The target was a Nudix hydrolase domain-containing protein from Pseudomonadota: MDFTGAKAALFCGTGILTYLRDDLPGLPWPGHWDLPGGEREGGEGPVECLLREVQEEFGLALSPDRLVWQQSFPAMTDPSRKAEFFAGWLTPADIASIRFGDEGQRWEVMPVPTFLDHGKVVPDLQRRVSLALADPAVAAVLTGPAV

The starting design was a 94-residue minibinder: SIEELKKKAEDLFQYFEALAKFYFKQVDELDLENASDQEIEDVKEIGKAILKFGEIAIGYLDYLGEKRRKELKDLSEELKEKVEKFKKKVEEVK

The two are predicted to dock like this:
């Protein structure tokens, strides 16, 4: 599969894992809130790419089973190519285990309403999160099955 | 349990409200004459998805208090109106 990178909406309760990009001149979207993910390396597939980036950026070794939704979108850096967007879930124990890497100013489990209304999020991410959150498969994970 | 269903209903309402508010802002702020085809299509798809989500939330209506029930119904109706209005606006600029 040809893709440029992967990102994920990783939900914990009614929050979403985010990080604040470094505010350096010359970087794309400096000082904007972003989601876990990054560029493809080697011949990895989209799931491998995402899980590698999550490990590198947050120190979390997640099982692929945590990813419950995937959709391809035009890549931001080259719209003729695709980027993969996932949605998945984290536990409070996962959050407590985070060891944030060197890329970015800080991380936050941001309330979903705050994220969707935020004025400084990397473009397109709010729309992609909205599509994921509205999908029944994602909603089922976040609200749990009916008893 | 009834308590789990009440919590699920409240969580669904919170998500629906956040999604609907986001959609309202998107359709209010999108400059249709300058927006790309992809942007327009994305906003249309978001509207369709949130309508479907709203039906799921309404399915749990009986587990909400009276005030929340009214809020959910009102929000669902407003969403339907905004989705239809946006669809017509897109057709007018084509």
């Amino acid at each position: 599969m040809d893709f440029t990178g992967a990102k994920a909406a990783l939900f914990c309760g009614t929050g979403i894992l985010t990080y604040l990009r470094d505010d350096l001149p010359g970087l794309p979207w400096p000082g904007h809130w972003d989601l876990p993910g990054g560029e493809r390396e080697g011949g990895e597939g989209p799931v491998e790419c995402l899980l590698r980036e999550v490990q590198e950026e947050f120190g979390l070794a997640l099982s692929p089973d945590r990813l419950v939704w995937q959709q391809s979108f035009p890549a931001m850096t080259d719209p003729s190519r695709k980027a993969e967007f996932f949605a998945g879930w984290l536990t409070p124990a996962d959050i407590a285990s985070i060891r944030f890497g060197d890329e970015g100013q800080r991380w936050e489990v941001m309330p979903v309403p705050t994220f969707l209304d935020h004025g400084k999020v990397v473009p397109d991410l709010q729309r992609r999160v909205s599509l994921a959150l509205a999908d029944p498969a994602v909603a089922a994970v976040l609200t749990g099955p009916a008893v | 349990s009834i308590e789990e269903l009440k919590k699920k209903a409240e969580d669904l309402f919170q998500y629906f409200e956040a999604l609907a508010k986001f959609y309202f802002k998107q359709v209010d702020e999108l400059d249709l004459e300058n927006a790309s085809d992809q942007e327009i299509e994305d906003v249309k798809e978001i509207g369709k998805a949130i309508l479907k989500f709203g039906e799921i939330a309404i399915g749990y209506l009986d587990y909400l208090g009276e005030k929340r029930r009214k809020e959910l119904k009102d929000l669902s109706e407003e969403l339907k109106e905004k989705v239809e209005k946006f669809k017509k606006k897109v057709e007018e600029v084509k």

The site was a mostly helical surface of the target, with hydrophobic Val112, Pro113, Leu116, Leu133, Ala139 and Leu142, polar Thr14 and Thr143, and charged Asp117 and Arg127. The binder met it with two helices, the first presenting residues such as Leu12, Tyr15, Leu19 and Phe22, and the second Glu39, Ile46 and Phe53.

All structures and outcomes here were computed, not measured in an assay. Each variant was built on and compared with the current lead, meaning the best design up to that point.

## Variant 1: S1F and Y15W

Predicted binding, given S1F and Y15W, dropped sharply. Binder position 1 had no lasting contact either way, which points to the other swap. Tyr15 had hydrogen-bonded to the backbone of target Gly13 and rested against Thr14, Val112, Leu133 and Leu142. Tryptophan kept only Thr14 and Leu142, so its larger ring probably fitted poorly. The starting design remained the lead.

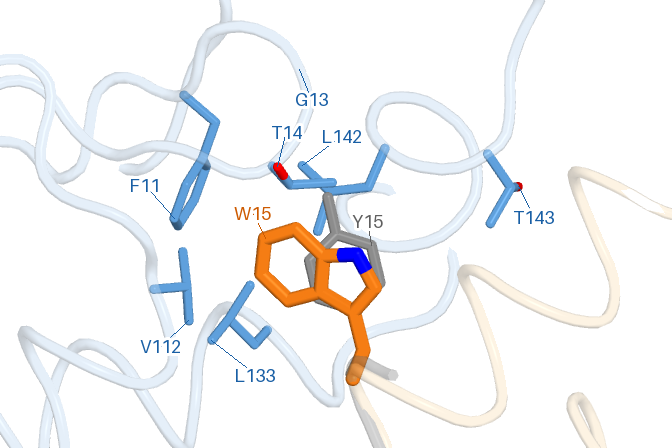
Y15W, with the old side chain in gray, the new one in orange, and target residues including Gly13, Thr14, Val112, Leu133 and Leu142 in blue. Each close-up shows one of several predicted models, with close polar atoms joined by dashes; the text counts only contacts that most of the models share.

## Variant 2: I46L and A49E

In simulations of the complex, the I46L and A49E variant was predicted to bind less favorably than the current lead and was discarded. Leu46 kept target Leu131 but traded Arg127 for Ser130, while Glu49 only grazed target Ala134. Binder Lys25 also lost its salt bridge to target Asp117. Either the altered branching or a charge beside nonpolar residues could have unsettled the fit.

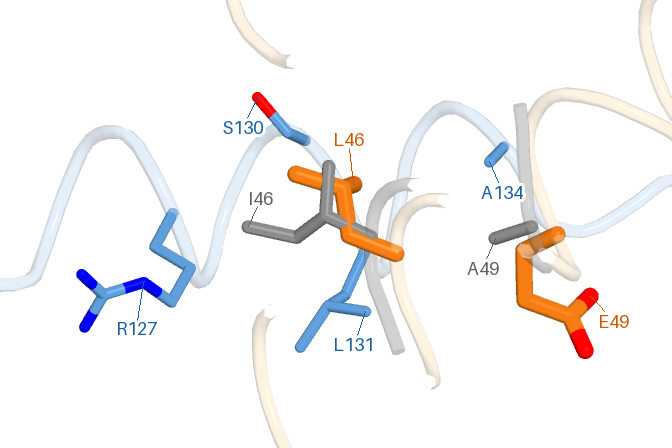
I46L and A49E with target Arg127, Ser130, Leu131 and Ala134.

## Variant 3: L30Y and A49S

As a result of L30Y and A49S, much predicted affinity was lost, and neither swap was kept. Binder position 30, in a loop, brushed target Arg127 before and after. Ser49 stayed in faint contact with target Ala134 but no longer with Leu131. Such small contact changes do not explain so large a loss.

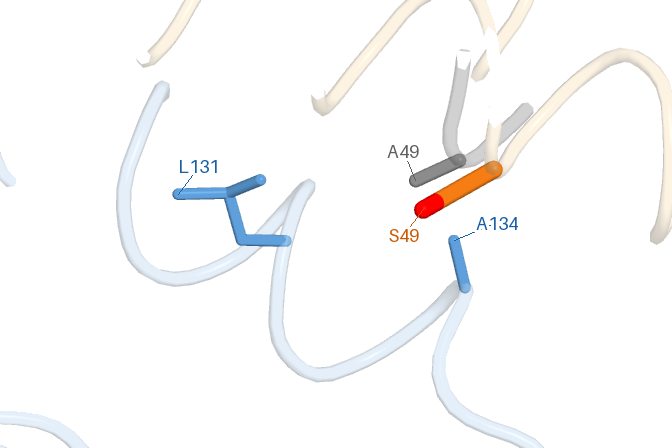
A49S with target Leu131 and Ala134.

## Variant 4: F22M and I50A

F22M with I50A was flagged by the prediction as probably looser than the current lead, which stayed in place. Binder Phe22 had spanned target Leu116, Gln126, Arg127 and Ser130, whereas methionine reached only Gln126. Losing the broad ring is a plausible cause, though Ala50 also gave up a light touch on target Ala134 and may have weakened the binder's own packing.

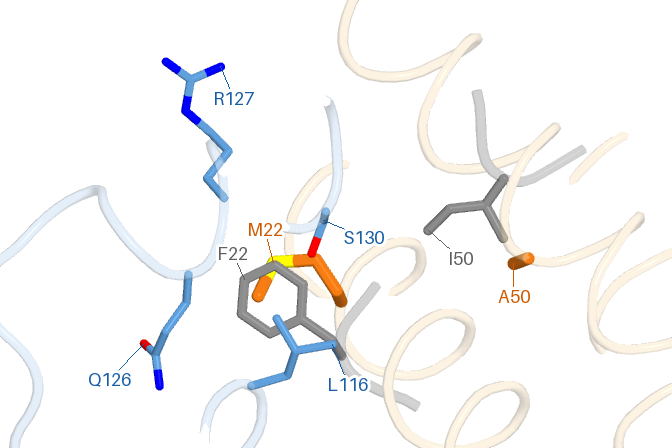
F22M and I50A with target Leu116, Gln126, Arg127 and Ser130.

## Variant 5: L12M and E39D

Under L12M and E39D, modelled binding was better, and this variant became the current lead. Both positions kept their partners: Met12 lay against target Thr143, and Asp39 formed a salt bridge with target Arg127. The new contacts were elsewhere, as binder Asp42 also paired with Arg127 and binder Glu45 hydrogen-bonded to target Gln71. The shorter acid may have let the second helix settle differently, but neither swap was tested alone.

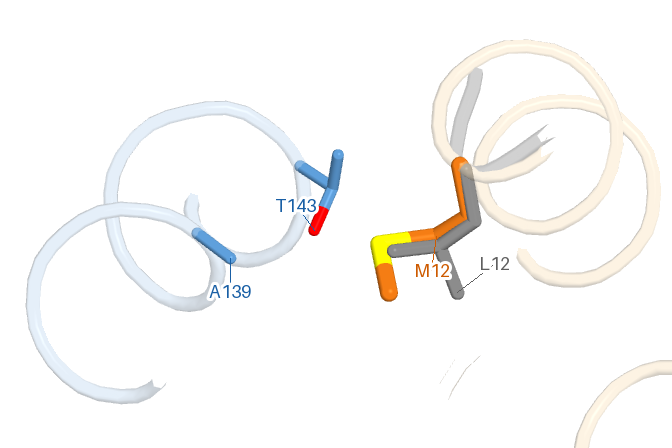
L12M with target Ala139 and Thr143.

## Variant 6: M12S and D42K

Computed binding, given M12S and D42K, fell steeply, so both were dropped. The small Ser12 hardly reached target Thr143. Lys42 replaced a salt bridge to target Arg127 with a nearby like charge, and binder Gln26 lost its hydrogen bond to that arginine. Repulsion and lost packing could both have contributed.

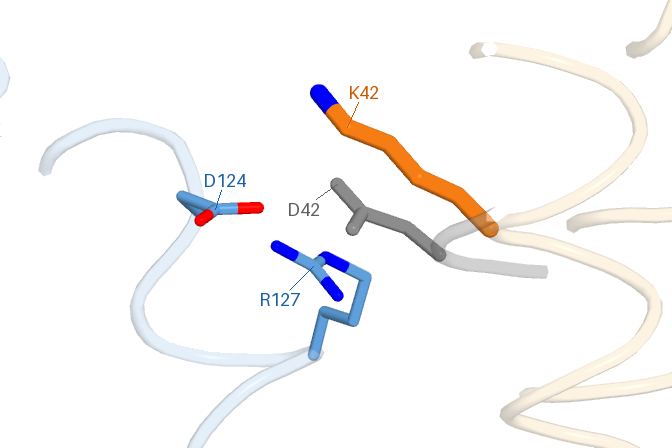
D42K with target Asp124 and Arg127.

## Variant 7: Q38N and E45K

The Q38N and E45K variant was modelled as binding about as favorably as the current lead and did not replace it. Asn38 lost a marginal contact with target Pro74. Lys45 gave up the hydrogen bond to target Gln71 and most of the contact with Leu131, suggesting that these interactions mattered little in this design.

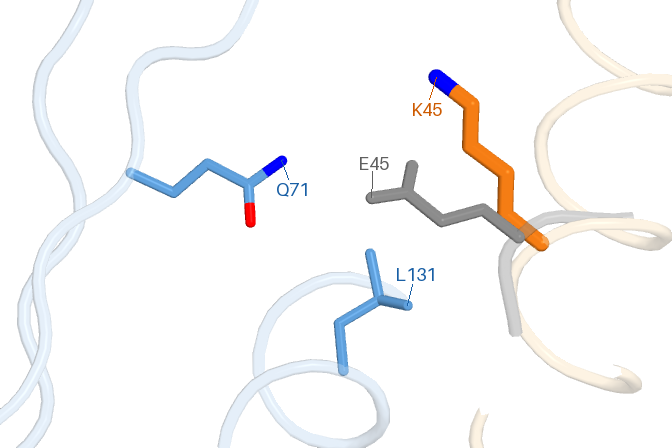
E45K with target Gln71 and Leu131.

## Variant 8: Y15I and D42N

As a result of Y15I and D42N, predicted affinity was gained, and both were carried forward. Ile15 lost the hydrogen bond to target Gly13 and the reach to Leu133, Leu142 and Thr143, sitting instead against Thr14, Val112 and Pro113. A compact, branched side chain may suit that patch. Asn42 still touched target Arg127 without a salt bridge, while binder Glu45 formed one with it. The gain could reflect either rearrangement.

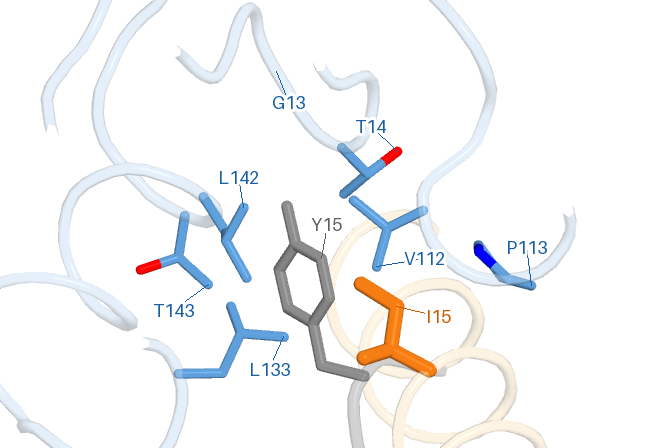
Y15I with target Gly13, Thr14, Val112, Pro113, Leu133, Leu142 and Thr143.

## Variant 9: L19Y and E45V

L19Y with E45V was predicted to be far looser than the current lead and was set aside. Tyr19 gained a hydrogen bond to the backbone of target Ser130 but lost contact with Leu116. Val45 leaned on target Leu131 in place of the salt bridge to Arg127. Apparently the new contacts did not repay the loss of the old ones.

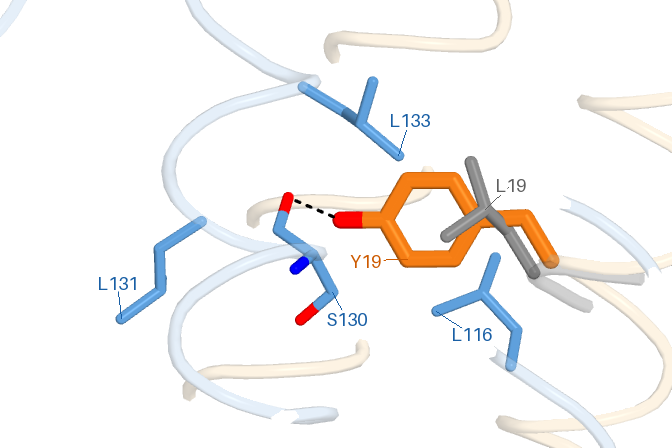
L19Y with target Leu116, Ser130, Leu131 and Leu133.

## Variant 10: K8T and K21F

Under K8T and K21F, modelled binding was essentially unaffected, and the lead was unchanged. Thr8 still touched target Thr143 but no longer hydrogen-bonded to its backbone. Phe21 lost the salt bridge to target Asp117 and found no other partner. Both polar contacts seemed dispensable, as is common where water competes for them.

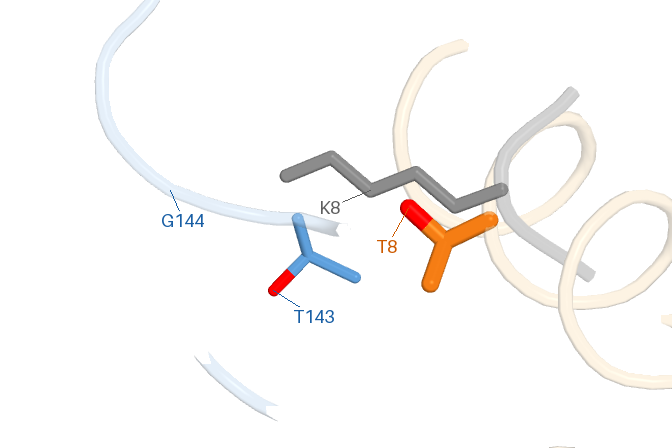
K8T with target Thr143 and Gly144.

## Variant 11: K21E and K52I

Predicted binding, given K21E and K52I, stayed about level, and neither was adopted. Even reversing the charge at binder position 21, which again broke the bridge to target Asp117, had no evident cost. Ile52 met target Ala134 as lysine had, so a stretch of hydrocarbon may be enough there.

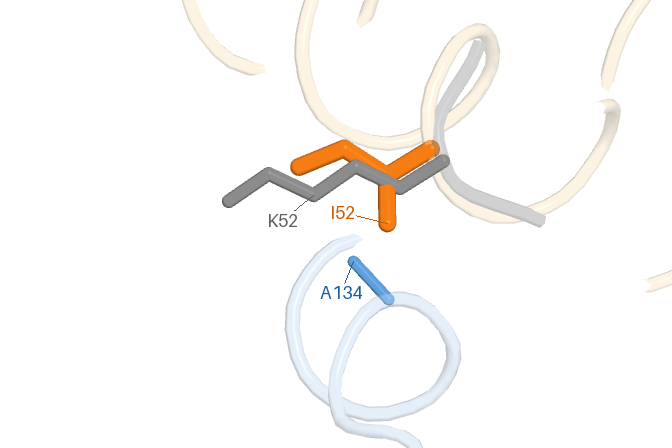
K52I with target Ala134.

## Variant 12: F22L and E45Q

In simulations, the F22L and E45Q variant was predicted to bind less favorably than the current lead and was not kept. Both swaps affected target Arg127. Leu22 no longer reached it, retaining only target Gln126, and Gln45 offered it a neutral hydrogen bond instead of a salt bridge. Arginine pairs well with both aromatic rings and carboxylates, so either loss could have mattered.

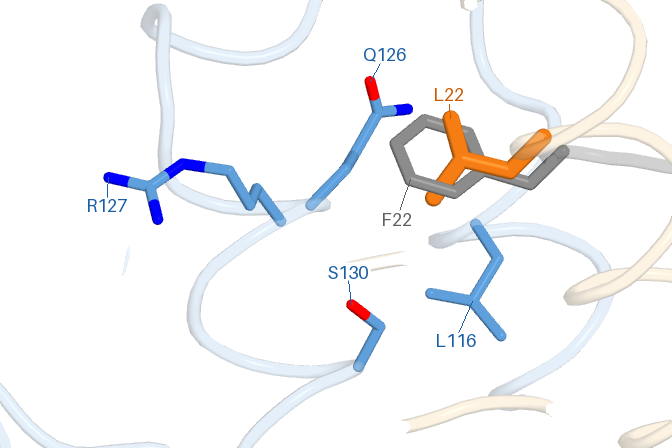
F22L with target Leu116, Gln126, Arg127 and Ser130.

## Variant 13: E45M and F53M

As a result of E45M and F53M, a great deal of computed affinity was lost, and the lead stood. Met45 could not form the salt bridge to target Arg127, and Met53 only skimmed target Leu133, where the ring had rested. Binder Ala49 and Ile56 also lost their contacts with target Leu131 and Ala139, respectively, suggesting a poorer fit along the second helix.

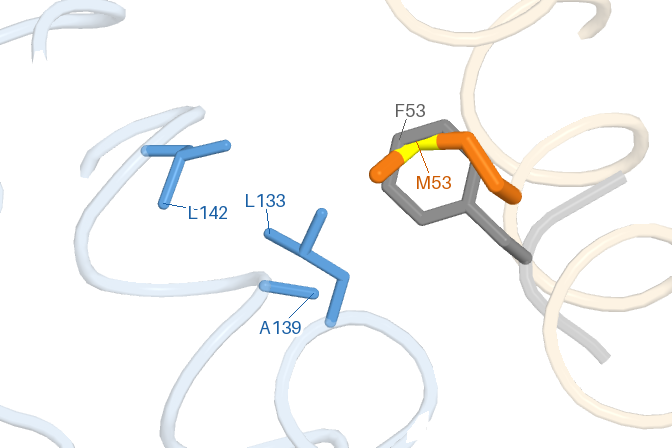
F53M with target Leu133, Ala139 and Leu142.

## Variant 14: K8H and M12F

K8H with M12F was flagged by the prediction as probably tighter, making it the current lead. Phe12 kept target Leu142 and Thr143 and added Ala139, while binder Phe53 also gained Leu142. His8 stayed against target Thr143 without lysine's backbone hydrogen bond, and binder Tyr60 lost its hold on that threonine. Fuller hydrophobic packing may have outweighed those losses, although the two swaps were not separated.

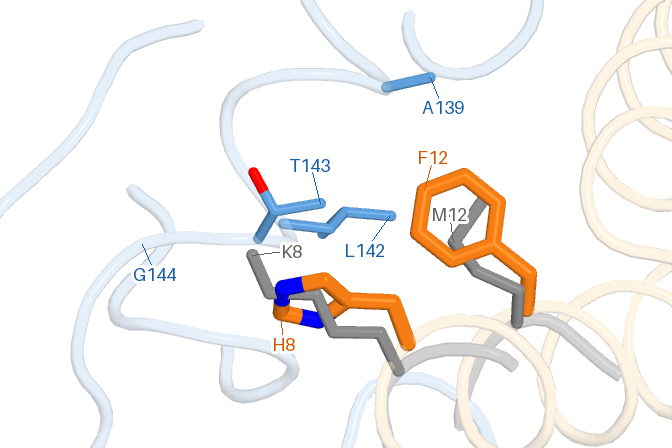
M12F and K8H with target Ala139, Leu142, Thr143 and Gly144.

## Variant 15: D11L and L19K

Under D11L and L19K, modelled binding was far worse, and both were rejected. Leu11 kept target Thr14 and added Pro113. Lys19 hydrogen-bonded to the backbone of target Ser130 but lost Leu133. The likelier culprit was the lysine, which, like tyrosine earlier, brought a polar group into a largely hydrophobic spot.

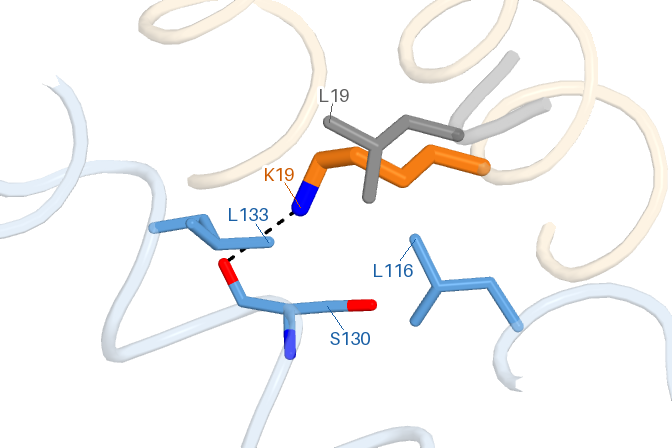
L19K with target Leu116, Ser130 and Leu133.

## Variant 16: K6I and N42D

Predicted binding, given K6I and N42D, held roughly level, so the lead was retained. Binder position 6 made no lasting contact in either form. Asp42 restored its salt bridge to target Arg127, and binder Asp39 regained one too. With binder Glu45 already paired to that arginine, further acids may have had little to add.

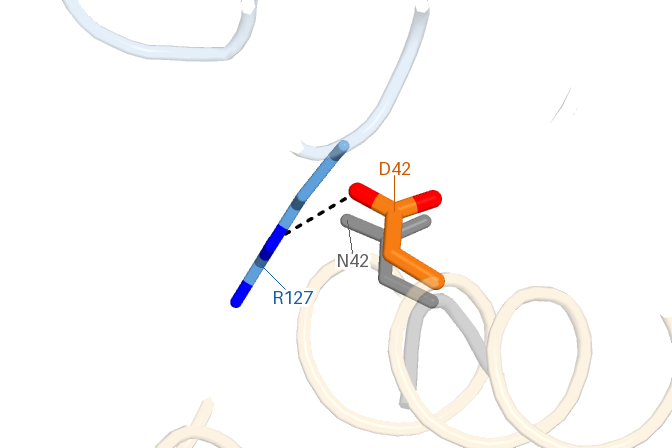
N42D with target Arg127.

## Variant 17: H8N and F22N

The H8N and F22N variant was computed to bind less favorably than the current lead and was dropped. Asn8 preserved the contact with target Thr143. Asn22 hydrogen-bonded to the backbone of target Leu116 but left Gln126 and Arg127, and binder Leu19 and Phe53 each lost some packing. The missing ring again seemed the more likely cause.

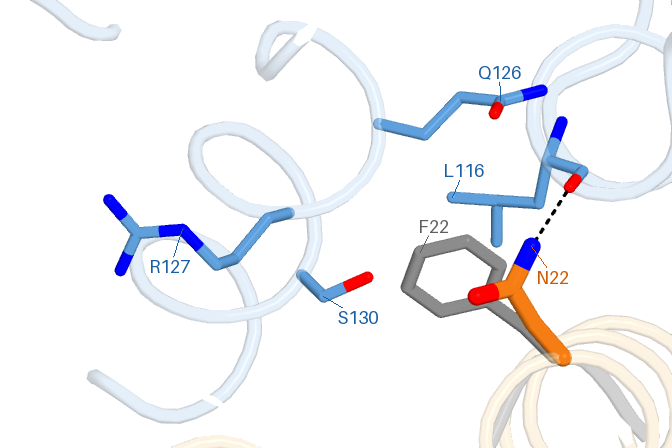
F22N with target Leu116, Gln126, Arg127 and Ser130.

## The resulting design

The best design overall was variant 14: SIEELKKHAEDFFQIFEALAKFYFKQVDELDLENASDQDIENVKEIGKAILKFGEIAIGYLDYLGEKRRKELKDLSEELKEKVEKFKKKVEEVK

It differed from the start by K8H, L12F, Y15I, E39D and D42N. Its predicted binding was far better than the starting design's, and its interface was modelled with confidence.

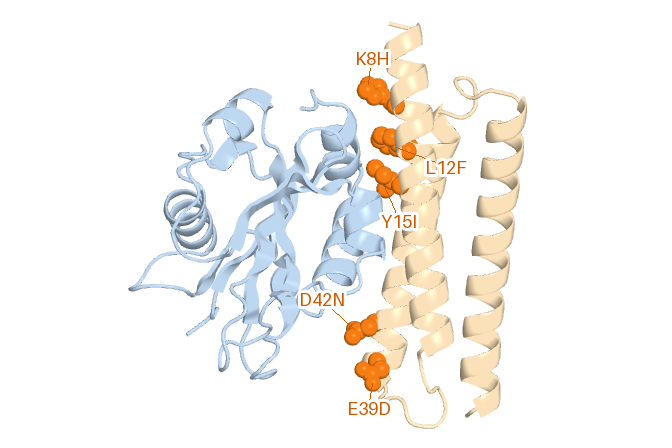
The whole final complex, with the target in pale blue, the binder in pale orange, and side chains that differ from the start as orange spheres.

Because swaps came in pairs, the preferences at single positions are inferences. On the binder's first helix, the predictions favored a hydrophobic stripe: Phe12 against target Ala139, Leu142 and Thr143, compact Ile15 against Thr14, Val112 and Pro113, Leu19 against Leu116, Ser130 and Leu133, and aromatic Phe22 against Gln126 and Arg127. On the second helix, they favored Phe53 over target Leu133, Ala139 and Leu142, small nonpolar Ala49 beside Leu131, and Ile46 plus an acid at Arg127. Binder Glu45 ended up supplying that charge, and extra acids brought no clear gain. Binder positions 21, 38 and 52 tolerated the swaps tried.

The predictions disfavored tryptophan at binder position 15, serine at 12, polar groups at 19 or 49, and a positive charge at 42. They also went against removing the rings at 22 and 53, or removing Glu45 once it was paired with target Arg127. Overall, they favored close nonpolar packing and an acidic partner for that arginine over new hydrogen bonds gained at the expense of either.